# Nanobody substitutions against a Zobellviridae head-closure protein

The target was the head-closure protein of an unclassified Zobellviridae virus, possibly just one domain of it.

Target sequence: MARESITTGATGGNKRRAATHYGRRVNDTEHLAKLHLKHGEEVLEVTFRYDTFPALGEDELILRIPQYAQVQSARLQVTVPFVGGDALKVGTGDSEGGNLSEVSLVTETDAPVADIGAIGAIIDGTGTLVGGNAIPDERQVYVTQDGTFTAGEATLTVIYRRYVDRADQFNDDL

Starting nanobody, numbered sequentially along the chain: EVQLVESGGGLVQAGGSLRLSCVASGIPFGNYFHAWYRQPPGNERDWVATILRTRTRYADSVKGRFTVSRDNAKNTLYLQMNSLEPEDTATYYCWDQARSIWGQGTLVTVSS

Backbone model:
């Protein structure tokens, strides 16, 4: 199946919208079990430094979780140890700054400096959206810190599955 | 200790102008995302304007009347409010996204 898809950069982010994410592939037809929906997993990925956090309100912000998506995981992988601060947090909000939820993906207890101060650390977020219900509204992802870091670099990867193709279908089923 | 302190609020007649300031202490603002929000009496906090680097965005209700700016040399975020209307009455807050810090707010009252 779609794997056939052709995706260059199978792990690509959403700026490669035309591409299906990873999967990974597989000629799979389907068997179906794991992949019969046309709502495959999509991956958002961004690398950021202690001084250039992803922000809300940018029209070019590529870190958007679409309507009716269910977040399956949010992970930080540290590539340069973080120093000086207390914790990282990853949250979501509207592009206009409403509906802020500062720890909906990664909480301060997931990513304290004791853990993200080591190169190669992998942090699996336990925020309220991870493994939760599909979200009816589009949300942007942003990063904040407790304390003030003076060094650090990490890659954030958010994997989500779109539950339905259209809001109307979702509403009719609810 | 990192703090944001708003000032410049007060009572003003409809059609008037005010300039709010938000001064950061303890750290420089830098190029991070900063925003102004407002909370009308008895209502939830609403977004007003944002600045990221030099790009600005505004809520529809204030476009053309309000201007946000930042002076990193003075570590100060500004909100210039013109043509004020009674609906602009609220406590105005500034926000530093990266550091998860809100100011304590400054009250603006617009009388008719």
């Amino acid at each position: 199946m779609a794997r056939e898809s052709i995706t260059t950069g199978a792990t690509g982010g959403n700026k490669r919208r035309a591409a299906t994410h990873y999967g990974r592939r597989v000629n799979d037809t389907e068997h179906l079990a794991k992949l019969h929906l046309k709502h495959g997993e999509e991956v958002l990925e961004v690398t950021f430094r202690y001084d250039t956090f992803p922000a809300l309100g940018e029209d070019e912000l590529i870190l958007r979780i679409p309507q009716y998506a269910q977040v399956q995981s949010a992970r930080l992988q540290v590539t340069v140890p973080f120093v000086g601060g207390d914790a990282l947090k990853v949250g979501t909000g509207d592009s206009e700054g409403g509906n802020l939820s500062e720890v909906s993906l990664v909480t301060e207890t997931d990513a304290p400096v004791a853990d993200i101060g080591a190169i190669g650390a992998i942090i699996d977020g336990t925020g309220t959206l991870v493994g939760g219900n599909a979200i009816p509204d589009e949300r942007q992802v942003y990063v904040t810190q407790d304390g003030t870091f003076t060094a650090g670099e990490a890659t954030l990867t958010v994997i989500y599955r779109r539950y339905v193709d259209r809001a109307d279908q979702f509403n009719d089923d609810l | 200790e990192v703090q944001l302190v708003e000032s410049g609020g007060g009572l003003v007649q409809a059609g008037g102008s005010l300039r709010l300031s938000c001064v950061a202490s303890g750290i420089p603002f830098g190029n991070y995302f900063h925003a102004w929000y407002r909370q009308p009496p008895g209502n939830e906090r609403d977004w007003v304007a944002t600045i990221l680097r030099t790009r600005t965005r505004y809520a529809d209700s204030v476009k053309g009347r309000f201007t946000v700016s930042r002076d990193n040399a003075k570590n100060t975020l500004y909100l210039q409010m013109n043509s004020l209307e009674p609906e602009d009455t609220a406590t105005y807050y500034c926000w530093d996204q990266a550091r998860s810090i809100w100011g304590q707010g400054t009250l603006v009252t617009v009388s008719s």

Every structure and binding outcome here was computed, and none was measured.

## 1. R99W

In the starting parent, CDR3 residue R99 lay against the target's Q145. With R99W, predicted affinity diminished. No reliable pose emerged, perhaps because a rigid indole fitted this polar spot less well than a flexible arginine.

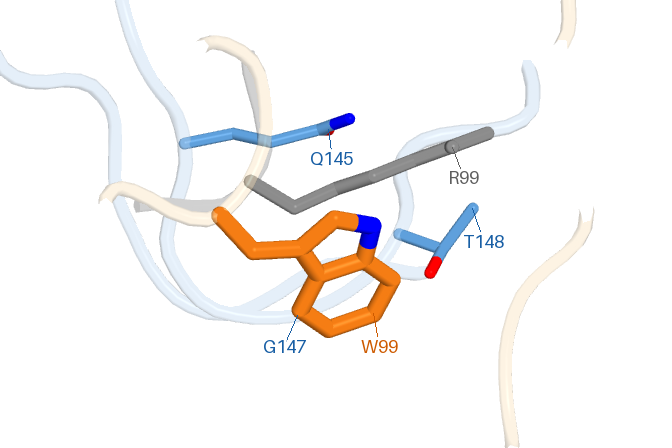
R99W near target Q145, G147 and T148, with the old side chain gray, the new one orange and target residues blue. The close-ups each come from a single predicted structure, whose polar contacts are dashed; a bond that most other predictions lack is treated as absent in the text.

## 2. F33G+R57Y

F33 in CDR1 rested on target A55 and L56, while R57 in CDR2 formed a salt bridge with target D59. For this variant, we would expect weaker binding than the parent's. Its placement was uncertain, and neither substitution could be blamed individually.

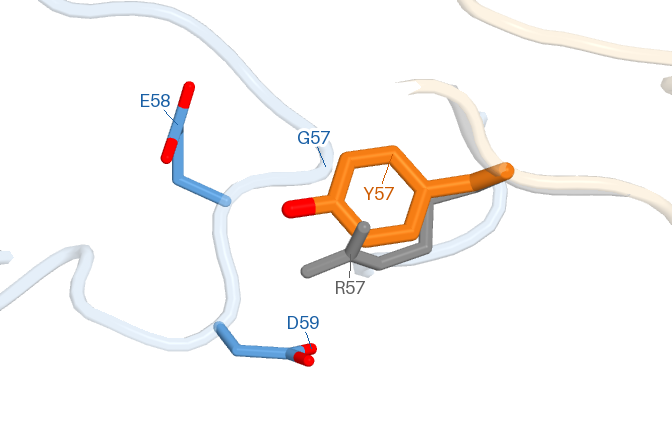
R57Y overlaid on the parent's pose, near target G57, E58 and D59.

## 3. Q97W

Q97 in CDR3 hydrogen-bonded to the target backbone at P54, L56 and V143, and touched A55 and Y142. Carrying Q97W, the nanobody was predicted to be a weaker binder. It had no dependable pose; bulky tryptophan probably could not reproduce the amide's hydrogen bonds.

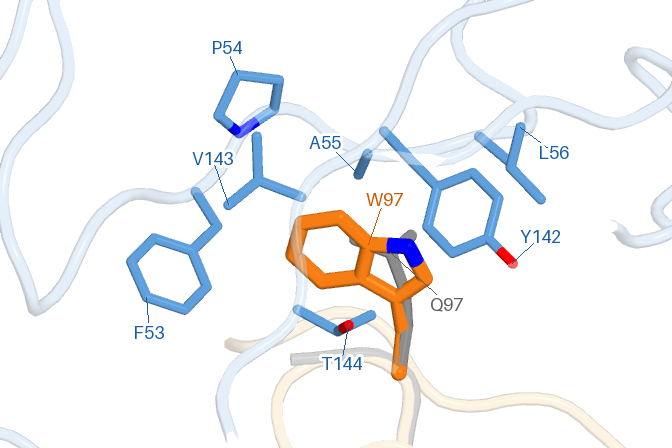
Q97W overlaid on the parent's pose, among target P54, A55, L56, Y142 and V143.

## 4. S100H

S100 in CDR3 made a hydrogen bond to target E102. Once the binder acquired S100H, the modelled complex was less stable. The pose was unresolved, and the imidazole may have been too large for a site that suited a hydroxyl.

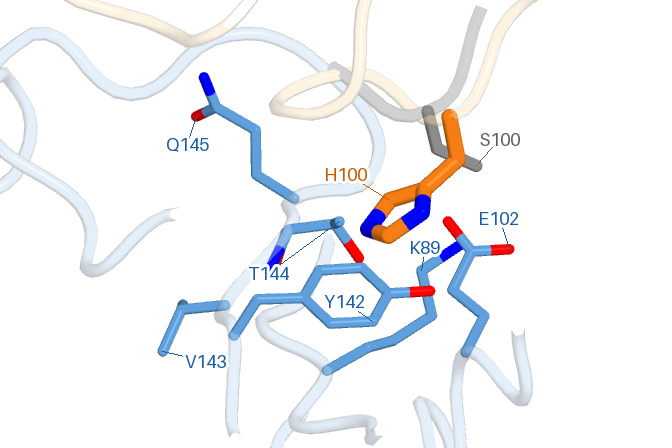
S100H overlaid on the parent's pose, near target K89, E102 and Y142.

## 5. R57I

This variant changed only R57, the salt-bridge partner of target D59. Introduced into the binder, R57I compromised predicted affinity. No clear binding mode remained, so branched isoleucine apparently offered nothing to offset the lost charge pair.

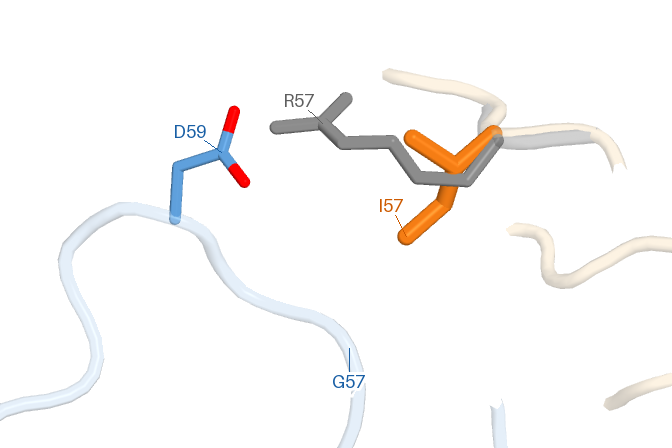
R57I overlaid on the parent's pose, near target G57 and D59.

## 6. S100D

Aspartate replaced the CDR3 serine bonded to target E102. Predicted affinity for the S100D variant went down. The binder could not be placed reliably, plausibly because the new carboxylate repelled the glutamate.

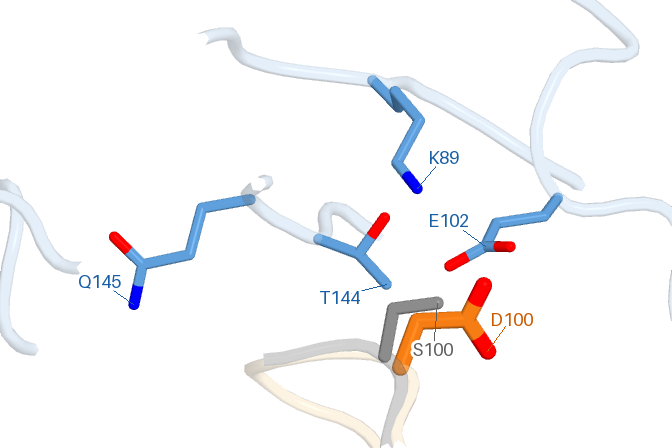
S100D overlaid on the parent's pose, near target K89 and E102.

## 7. Y32Q+F33G

In CDR1, Y32 hydrogen-bonded to the backbone of target Y50 and touched D51, while F33 lay on A55 and L56. With Y32Q+F33G, predicted affinity improved, and this variant became the parent.

Q32 only grazed target D51, and G33 made no lasting contact. Binder L52 gained packing on target G57, but binder R55 lost its salt bridges to E58 and E60, and binder Q97 its bond to V143. These contacts did not explain the gain, and neither substitution was tested alone.

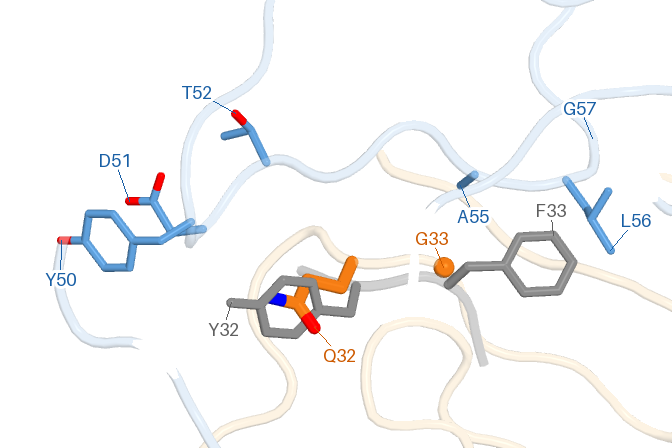
Y32Q+F33G beside target Y50, D51, A55 and L56.

## 8. A98L

A98 in CDR3 touched target F53 and shared a backbone hydrogen bond with Q145. For the A98L variant, we would expect binding on par with the parent's, and it was not carried forward. Leucine kept both contacts and added packing on Q145. The backbone bond probably mattered more than side-chain size.

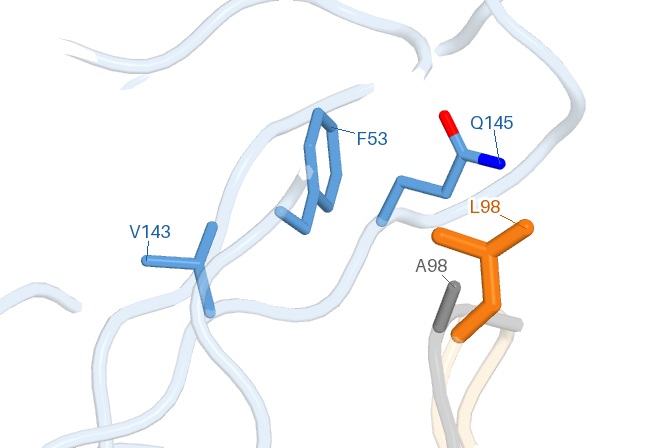
A98L near target F53, V143 and Q145.

## 9. W95F+Q97F

In CDR3, W95 sat against target L56, L100 and Y142, while Q97 touched A55 and bonded to the L56 backbone. Carrying W95F+Q97F, the nanobody was predicted to be a far weaker binder. No trustworthy pose was found. The smaller ring at 95, the missing amide at 97, or both could have been responsible.

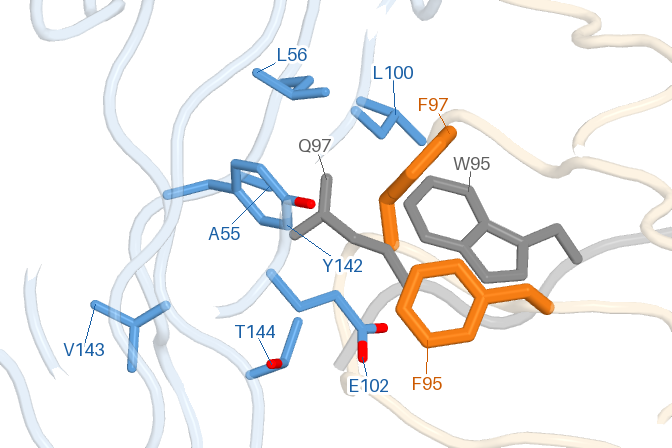
W95F+Q97F among target A55, L56, L100 and Y142.

## 10. T54D

T54 in CDR2 had no persistent contact with the target. Once the binder acquired T54D, the modelled complex was far more stable, making this the new parent.

D54 also stayed clear of the target. Binder L52 shifted from target G57 to A55, and binder R55 regained its salt bridge with E60. The effect was presumably indirect, perhaps through the shape of CDR2.

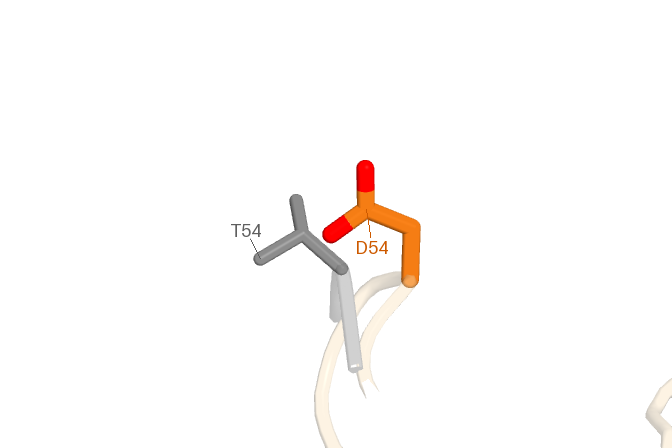
T54D with the old binder overlaid on the new pose, and no target residue near enough to draw.

## 11. Q32N+S100R

In this parent, Q32 hydrogen-bonded to the backbones of target Y50 and F53 and lay against D51, T52 and F53. S100 still bonded to target E102. Introduced together, Q32N+S100R severely compromised predicted affinity. The pose was uncertain: asparagine may have been too short, or arginine too large despite its complementary charge.

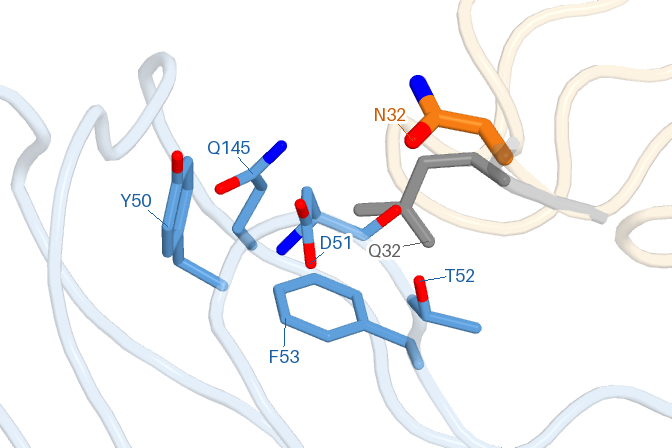
Q32N overlaid on the parent's pose, near target Y50, D51, T52 and F53.

## 12. F29L+Q32G

F29 in CDR1 made no stable target contact, whereas Q32 held the target's Y50–F53 loop. Predicted affinity for the F29L+Q32G variant went down.

Neither new residue engaged the target. Binder Q97 lost its P54 bond and Y142 packing, although it gained contact with L56, as binder R99 did with Q145. Losing the glutamine was the likelier cause, but was not isolated here.

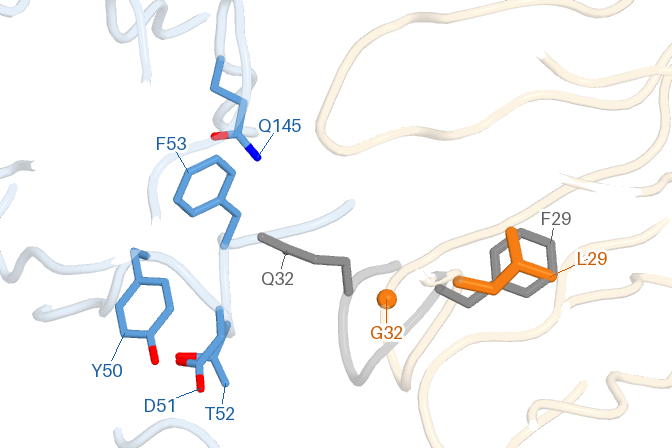
F29L+Q32G near target Y50, D51, T52 and F53.

## 13. Q32S

This time Q32, with its bonds to target Y50 and F53, was changed alone. With Q32S, predicted affinity diminished sharply.

Serine made no lasting contact, and binder Q97 again gave up target P54 and Y142 while picking up packing on L56. Polarity alone seemed insufficient; the site probably needed glutamine's reach.

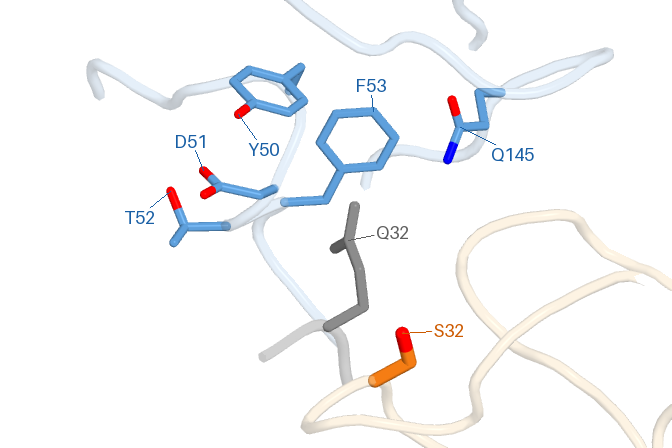
Q32S near target Y50, D51, T52 and F53.

## 14. R57I+Q97F

R57 touched target G57 and formed a salt bridge with D59, but also lay near the like-charged target R64. Q97 bonded to the backbones of target P54 and L56 and touched A55 and Y142. For this variant, we would expect much weaker binding than the parent's. No credible pose resulted, echoing the earlier isoleucine at 57 and aromatics at 97, though their shares could not be separated.

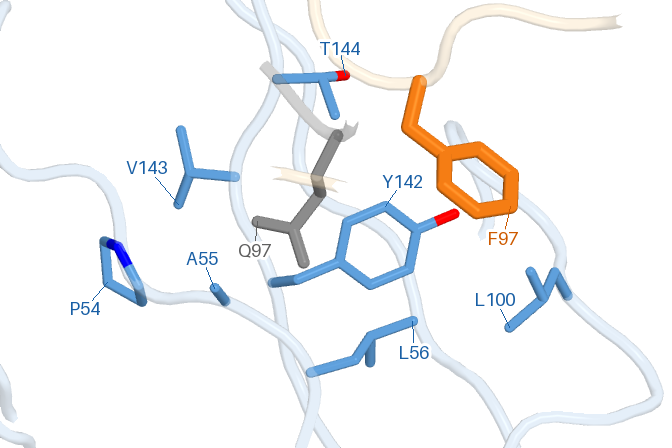
Q97F among target P54, A55, L56 and Y142.

## 15. T50D

T50 in CDR2 hydrogen-bonded to the backbone of target L56. Carrying T50D, the nanobody was predicted to be a weaker binder.

Aspartate made no steady contact. Among other shifts, binder Q32 lost its packing on target F53, and binder Q97 its bond to P54. A carboxylate probably could not replace the hydroxyl as a hydrogen-bond donor.

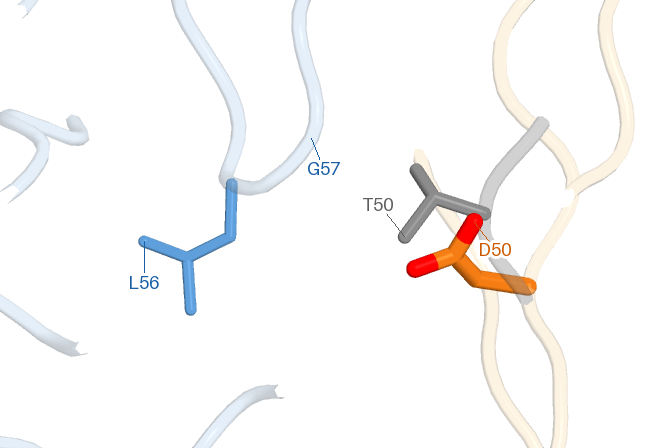
T50D beside target L56 and G57.

## 16. W95I

W95 covered the hydrophobic patch of target L56, L100 and Y142. Once the binder acquired W95I, the modelled complex was far less stable.

Isoleucine no longer held the patch. Framework residues Y37 and W47 lost their hydrogen bond and packing, respectively, with target G97, and binder L52 moved from A55 to T52. The broad indole apparently seated the surrounding interface too.

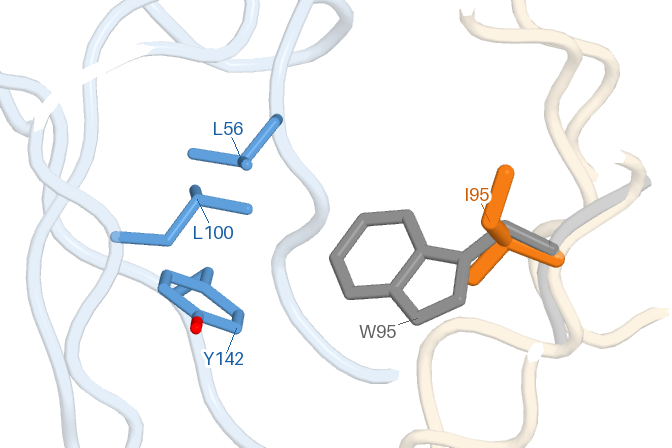
W95I facing target L56, L100 and Y142.

## 17. R57Y

R57 still touched target G57 and paired with D59, close to the positively charged R64. Introduced alone, R57Y greatly improved predicted affinity, and the variant was kept.

Tyrosine lay against target G57 and E58. Binder A98 gained packing on Q145, while binder R55 lost its salt bridge to E60. The neutral ring probably relieved repulsion from R64 while offering a flat packing surface that isoleucine lacked. R57Y had fared worse alongside F33G in the starting design, so its benefit seemed to depend on the surrounding sequence.

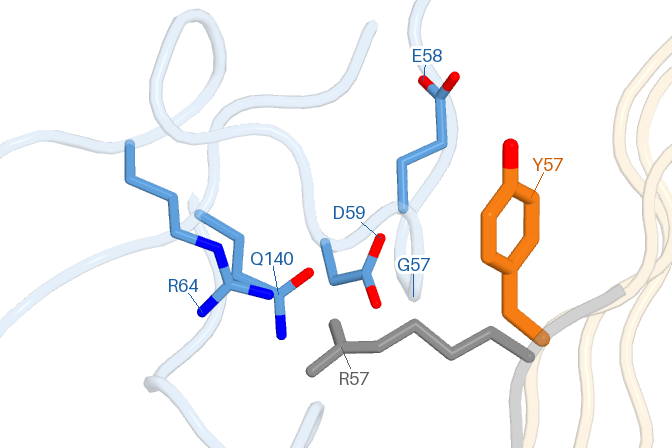
R57Y near target G57, E58, D59 and R64.

## What the predictions favored

The best design carried Y32Q+F33G+T54D+R57Y. It had a confidently modelled interface and was predicted to bind far better than the start.

Its sequence: EVQLVESGGGLVQAGGSLRLSCVASGIPFGNQGHAWYRQPPGNERDWVATILRDRTYYADSVKGRFTVSRDNAKNTLYLQMNSLEPEDTATYYCWDQARSIWGQGTLVTVSS

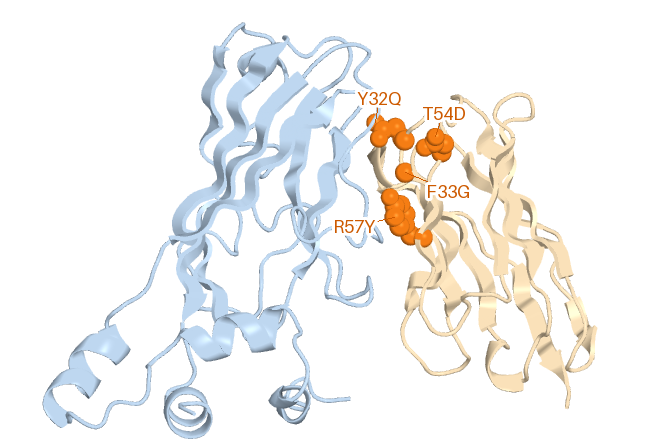
The final complex, with the target pale blue, the binder pale orange and the substituted side chains as orange spheres.

The predictions favored neutral polar side chains that reached the target's backbone: binder Q32 for Y50 and F53, binder T50 for L56, and binder Q97 for P54, L56 and V143. They also favored a large aromatic, W95, over the target's L56, L100 and Y142, and a small hydroxyl, S100, facing E102. Framework Y37 and W47 supported the interface at target G97.

In CDR2, aspartate at 54 helped without touching the target, and in that background tyrosine at 57 outperformed arginine. The final model had no salt bridges, so charge pairing with the target's acidic loop appeared dispensable. Binder position 98 accepted alanine or leucine.

The predictions argued against shortening Q32, shrinking W95, placing aromatics at 97, or using aspartate at 50, isoleucine at 57, tryptophan at 99, or bulky or charged residues at 100.